# Nanobody substitutions against Paracoccus YjbR

A phenylalanine on a loop of YjbR, a protein from Paracoccus, was the landmark of this site, with several side chains of the starting nanobody gathered around its ring. Beside it lay a hydrophobic stretch of sheet bordered by lysines and arginines.

Target sequence: MSDVSPAAGALDGARAAWDCLQSVALPAGWRRDLTENGFIQHDLRFYHGDDWMFSAVMNQGWVLWYSRRPAIRAGLVDPAAMLDAFPDARWKDKGEVKLRLSDESQAQAVWDWTMGR

Starting nanobody: QVQLVESGGGLVQPGGSLRLSCAASGRTSDDDVTNWVRQPPGKGLEWVSGIMDDGDLITYADSVEGRFTIIRDNDKKMVYLQMTSLKTEDTAVYYCARTDFDTGVVEYEGQGTQVTVSS

This is the structural model for those sequences.
Amino acid sequence: MSDVSPAAGALDGARAAWDCLQSVALPAGWRRDLTENGFIQHDLRFYHGDDWMFSAVMNQGWVLWYSRRPAIRAGLVDPAAMLDAFPDARWKDKGEVKLRLSDESQAQAVWDWTMGR
Amino acid sequence: QVQLVESGGGLVQPGGSLRLSCAASGRTSDDDVTNWVRQPPGKGLEWVSGIMDDGDLITYADSVEGRFTIIRDNDKKMVYLQMTSLKTEDTAVYYCARTDFDTGVVEYEGQGTQVTVSS
């Protein structure tokens, strides 16, 4: 089994998720930067100090939310807890966690889960 | 090291369709992205689309969104670019390239495949 193509309505939800992550209020010491990753034109990166903690990348039908190793090392994301809280999250071979966000509610939920507590 | 071989290019009229193929050999990683990039005559490289091996990332340049579809078949170790509604500005040599999303490191393989959109 390979790729999952988005349903027609999923494009609107993904854009709302993307807009949400572009607009969430950042705590002190954090910054958000839209940059390139290899060839990919838009990688929305979240930094705490010099640490690249998360990426958000817009897809056709979801936003890929990528919790990077610095976020895990800092204890901001416990992968086991994230898999429990977000059933679609996947723990990857480098110890990172990926989650597809299909709508604004999911984007806000993962942000609040991660940053609010 | 990844080995990539492109094929499927050709001459097509505006409004036509064409499917490019990228045969990949070597390692797989869930975070690897296979990209289509193109070089129009006399211009630099322009990114077209990318797809992650695990399917969690499928992205397009604004200029091709809605017209091109990137598809992977992991069983056959193939990535395709289905192009429709082709325009003369799509004329280019098309390359497939692998990148590691976590580092952004880019690697090119193969000779590319020529797509010419002309009346």

That phenylalanine was the target's F39; numbering is sequential along each chain and follows no antibody scheme. All structures and binding effects here were computed, and would need testing at the bench.

## V106I

The binder's V106 rested against the target's F39. Isoleucine left predicted binding about the same, and valine was kept. The larger side chain still met F39, suggesting room for an extra methyl group but no reward for it.

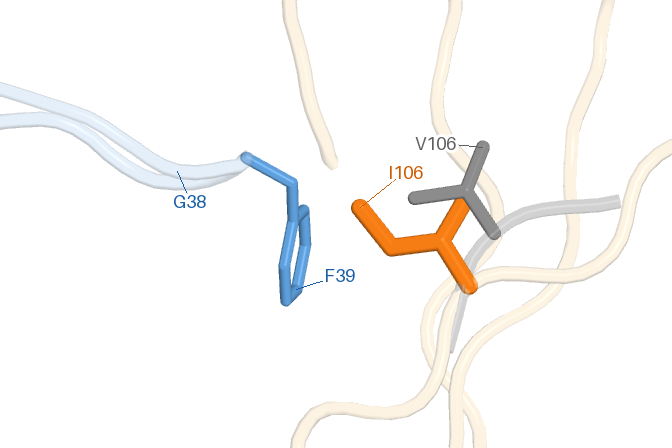
V106I beside target G38 and F39, with the old side chain in gray, the new in orange and target residues in blue. Only one of the repeated predictions is pictured each time, with dashes for its possible hydrogen bonds; only those that persist from model to model count as bonds in the text.

## L57I

The binder's L57 sat on a hydrophobic patch formed by target I40, V57 and L64. The isoleucine mutant was predicted to bind better and became the working design. It covered the same patch, while the neighboring binder D56 gained a backbone hydrogen bond to target N59. Branching nearer the backbone may have steadied this segment against the sheet.

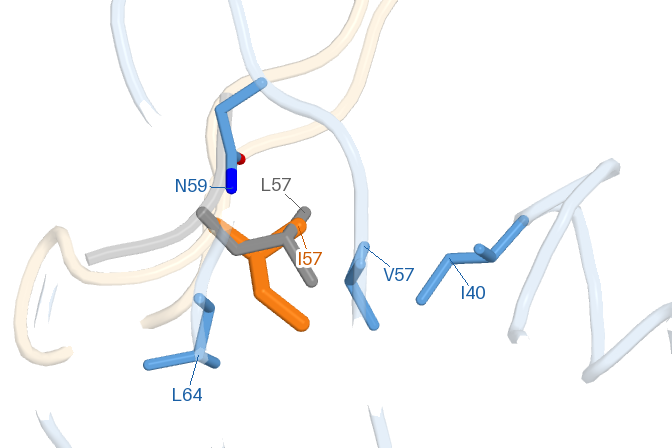
L57I with target I40, V57, N59 and L64.

## M52Y

In the working design, M52 only grazed the target's K98. Tyrosine made binding far less likely, by the model, and was dropped. No reliable pose emerged, so crowding by the rigid ring is only a guess.

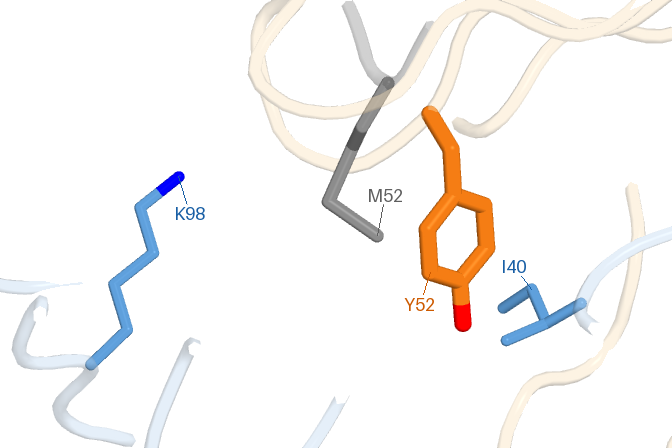
M52Y with target I40 and K98.

## V106L

Leucine was next tried in place of binder V106, against target F39. This substitution was predicted to diminish binding sharply, and valine stayed. L106 found no consistent contact, and binder V37 also lost F39. Since isoleucine had been tolerated, the position may need a beta-branched shape.

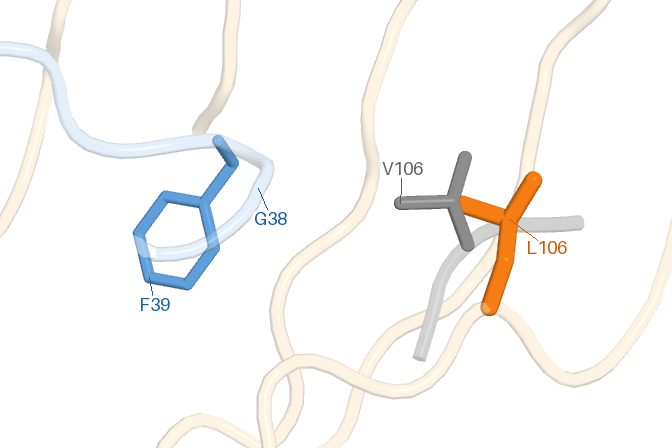
V106L with target G38 and F39.

## F101V

The binder's F101 lay against target N37, I40, W52, V57 and Y66, with a backbone hydrogen bond to N37. With valine, the nanobody was predicted to bind far worse, so phenylalanine remained. The mutant could not be placed with confidence; a small side chain probably could not span the surface the ring had covered.

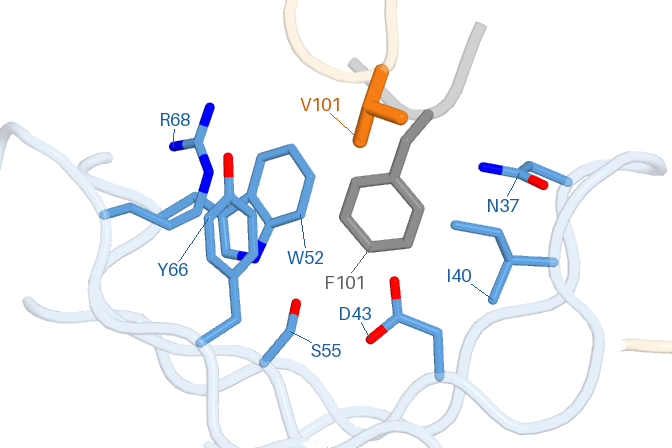
F101V among target residues including I40, W52 and Y66.

## D31A

The binder's D31 leaned on and hydrogen-bonded to target Y66, and formed salt bridges with K94 and K98, though close to the like-charged E96. Alanine greatly diminished predicted binding and was set aside. A31 held no steady contact, presumably because a methyl group could replace none of those polar interactions.

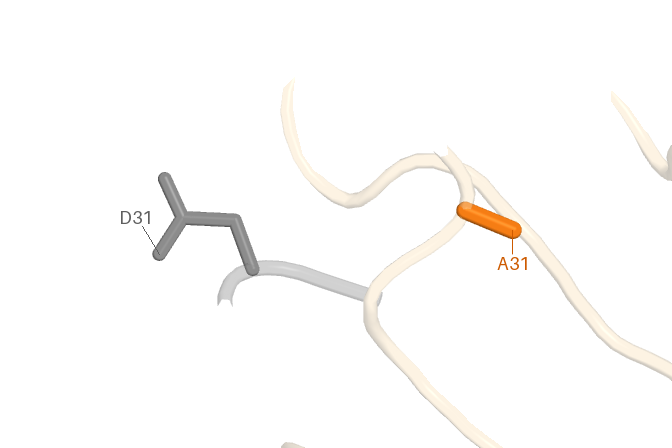
D31A, with the old binder laid onto the new pose.

## D102Y

The binder's D102 paired with the target's R68 and K94. By the model, the tyrosine mutant was much less likely to bind, and it went no further. There was no dependable structure to inspect, but trading a carboxylate for a bulky neutral ring would plausibly forfeit those salt bridges.

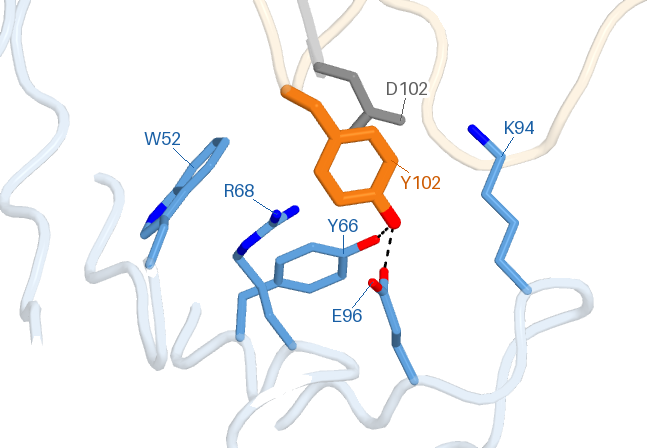
D102Y with target W52, Y66, R68, K94 and E96.

## I58L

The binder's I58 lay on target W62 and made a backbone hydrogen bond to N59. Leucine here was predicted to bind worse and was not retained. It preserved both interactions and even added a backbone hydrogen bond with target Q60, so the contacts did not explain the loss.

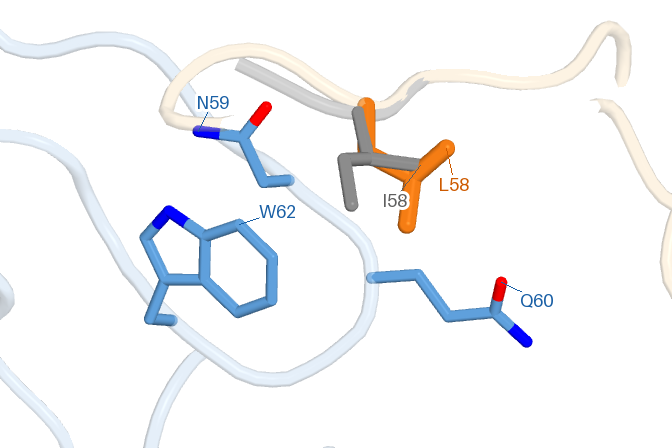
I58L with target N59, Q60 and W62.

## D30K

The binder's D30 sat near another negative charge, the target's D93. Reversing the charge with lysine was predicted to diminish binding greatly, and aspartate stayed. K30 did form a salt bridge with D93, but binder D31 lost its bonds to target Y66 and K98 and paired with K92. The new ion pair may have come at the expense of a more useful arrangement next door.

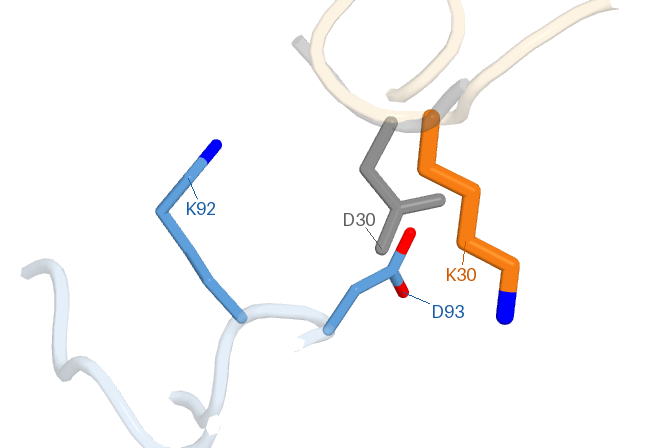
D30K with target K92 and D93.

## D31N

Asparagine then replaced binder D31, which engaged target Y66, K94 and K98 close to E96. The substitution was predicted to boost binding and joined L57I in the working design. N31 stayed against Y66 and hydrogen-bonded to both Y66 and K98. Elsewhere, binder D30 gained a salt bridge to target K92, and binder F101 reached target D43. Unlike alanine, the amide apparently removed the repulsion from E96 while preserving the hydrogen bonding.

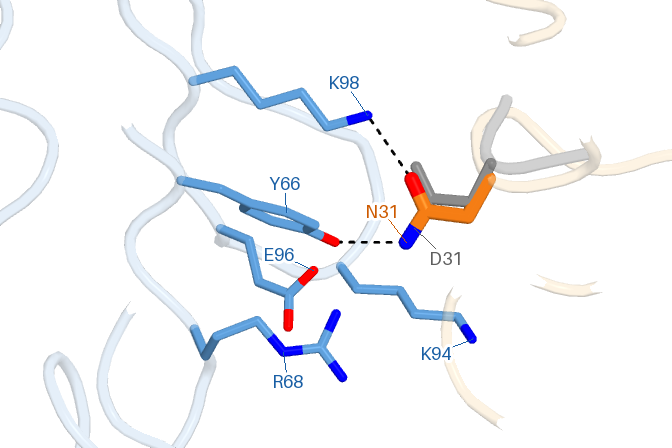
D31N with target Y66, R68, K94, E96 and K98.

## I57L

With N31 in place, binder I57, on target I40, V57 and L64, was returned to leucine. The model made this mutant less likely to bind, so isoleucine was kept. Leucine touched the same patch, but binder D56 lost its backbone hydrogen bond to target N59. That bond had now come and gone with isoleucine, supporting an effect on the local backbone.

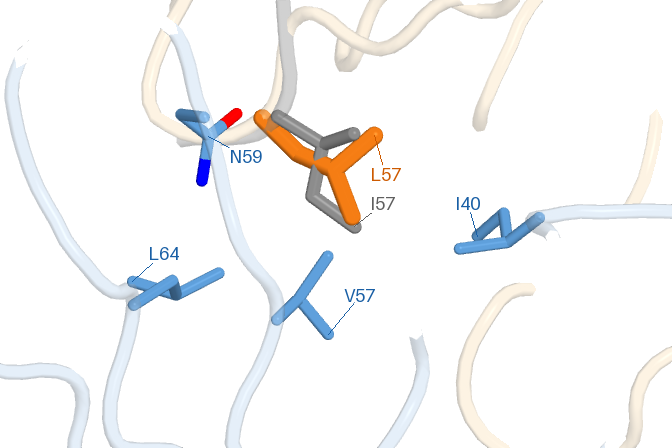
I57L with target I40, V57, N59 and L64.

## I58M

Methionine took the place of binder I58, beside target N59 and W62. Predicted binding was far worse, and the working design stood. Both contacts survived, leaving the size of the drop unexplained.

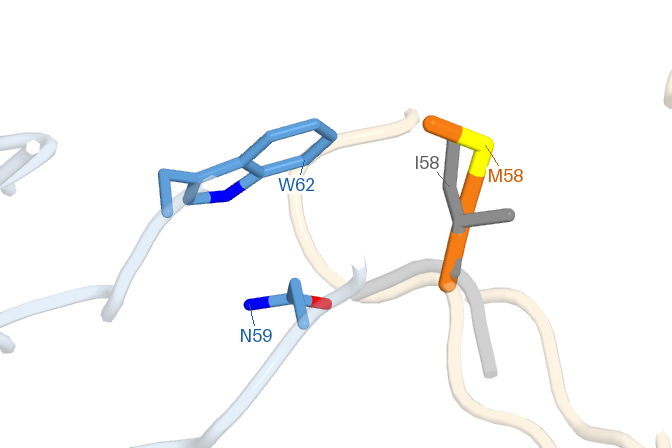
I58M with target N59 and W62.

## G55E

The binder's G55 made a backbone hydrogen bond to target R100. With glutamate, the nanobody was about as likely to bind, by the model, and glycine stayed. The backbone bond persisted, but the new carboxylate formed no salt bridge with R100, which may be why it added nothing.

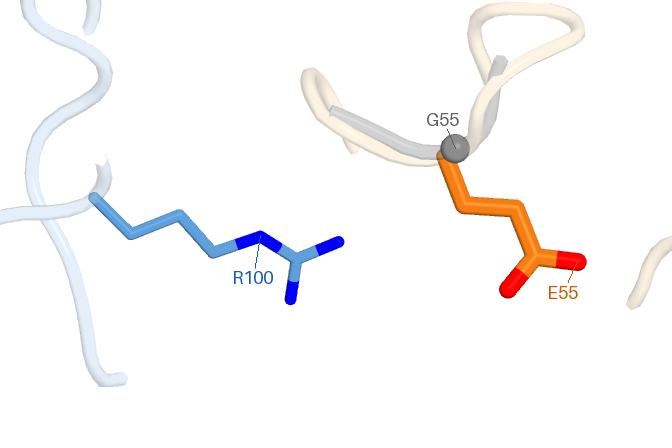
G55E with target R100.

## T103H

The binder's T103 only brushed the target's N37. Histidine made no appreciable difference to predicted binding and was not adopted. It was just as marginal a neighbor to N37, as might be expected at the rim of an interface.

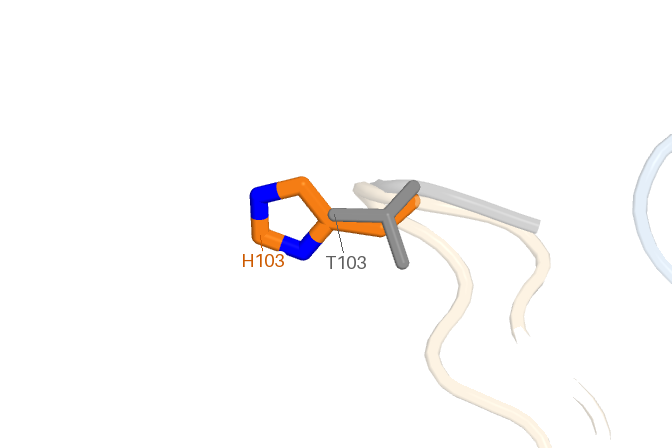
A close-up of T103H on the binder.

## V33I

The binder's V33 made glancing contact with target I40. Isoleucine made binding more likely, by the model, and was carried forward with L57I and D31N. I33 itself still scarcely reached I40. However, binder F101 gained contact with target S55, and binder D30 exchanged its salt bridge to target K92 for a hydrogen bond to the backbone of D93. The benefit may have been indirect, through the seating of nearby loops.

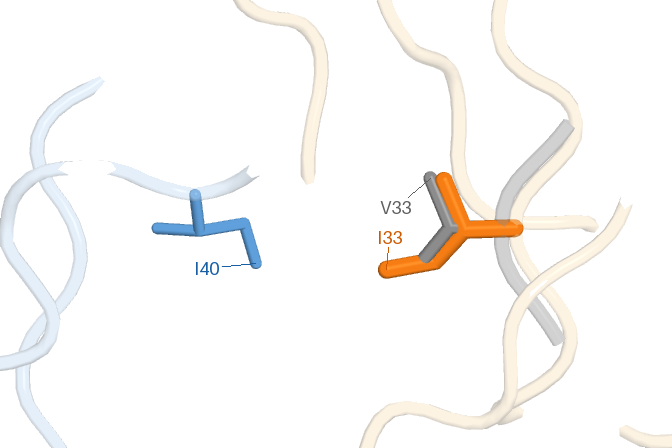
V33I with target I40.

## I58K

Lysine was substituted for binder I58, which still contacted target N59 and W62. Predicted binding was essentially unchanged, and isoleucine remained. K58 kept the backbone bond to N59 and lay against W62, probably using the hydrocarbon part of its side chain.

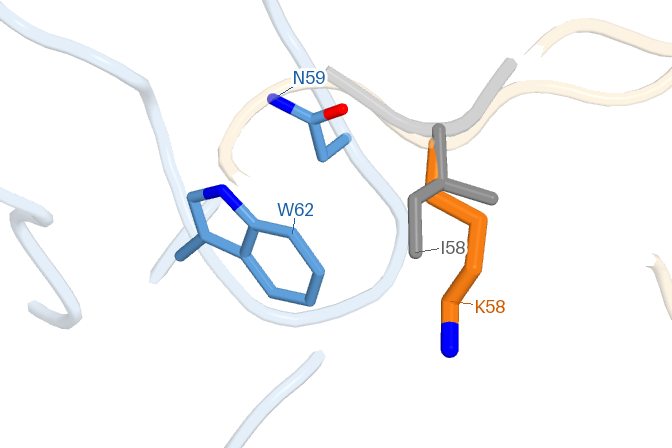
I58K with target N59 and W62.

## I58Y

The same I58, against target N59 and W62, was changed to tyrosine. This mutant was predicted to bind worse and was left behind. Y58 kept the old contacts and also reached V4 and S5 near the target's N terminus, touching both and hydrogen-bonding to their backbone. Contacts with a possibly mobile tail may be worth little, though that alone would not explain a loss.

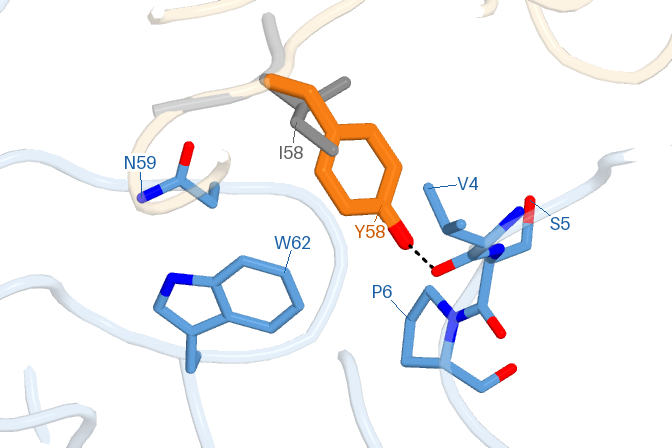
I58Y with target V4, S5, P6, N59 and W62.

## D31N/V33I/L57I

The best design of the series carried D31N/V33I/L57I. It was predicted to bind far better than the starting nanobody, and its interface was modelled with confidence.

Final nanobody: QVQLVESGGGLVQPGGSLRLSCAASGRTSDNDITNWVRQPPGKGLEWVSGIMDDGDIITYADSVEGRFTIIRDNDKKMVYLQMTSLKTEDTAVYYCARTDFDTGVVEYEGQGTQVTVSS

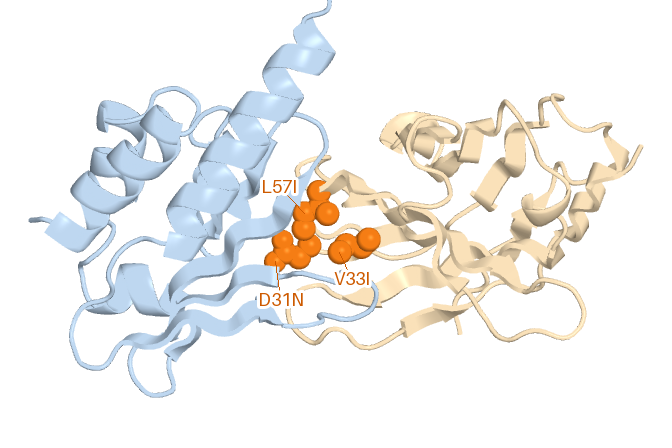
The whole final complex, with the target in pale blue, the binder in pale orange and the side chains of D31N/V33I/L57I as orange spheres.

The predictions favored a binder that enclosed target F39 with N35, V37, W47, T99 and V106, the last accepting valine or isoleucine but not leucine. On the adjacent sheet they favored the broad aromatic ring of binder F101, and isoleucine at 57 over target V57 and L64, with the backbone of binder residues 55, 56 and 58 supplying hydrogen bonds. Isoleucine was also preferred to valine at 33, despite little direct contact.

Around that core, the modelled interface set binder D54, D56 and D102 against the target's lysines and arginines. Position 31, near target E96, did best with a neutral amide that could still bond to target Y66 and K98. The predictions argued against shrinking binder 31 to alanine or 101 to valine, and against tyrosine at 52 or 102, lysine at 30, and leucine, methionine or tyrosine at 58. Added contacts were a poor guide on their own: each predicted gain came from a conservative substitution that kept the side chain close to its original size.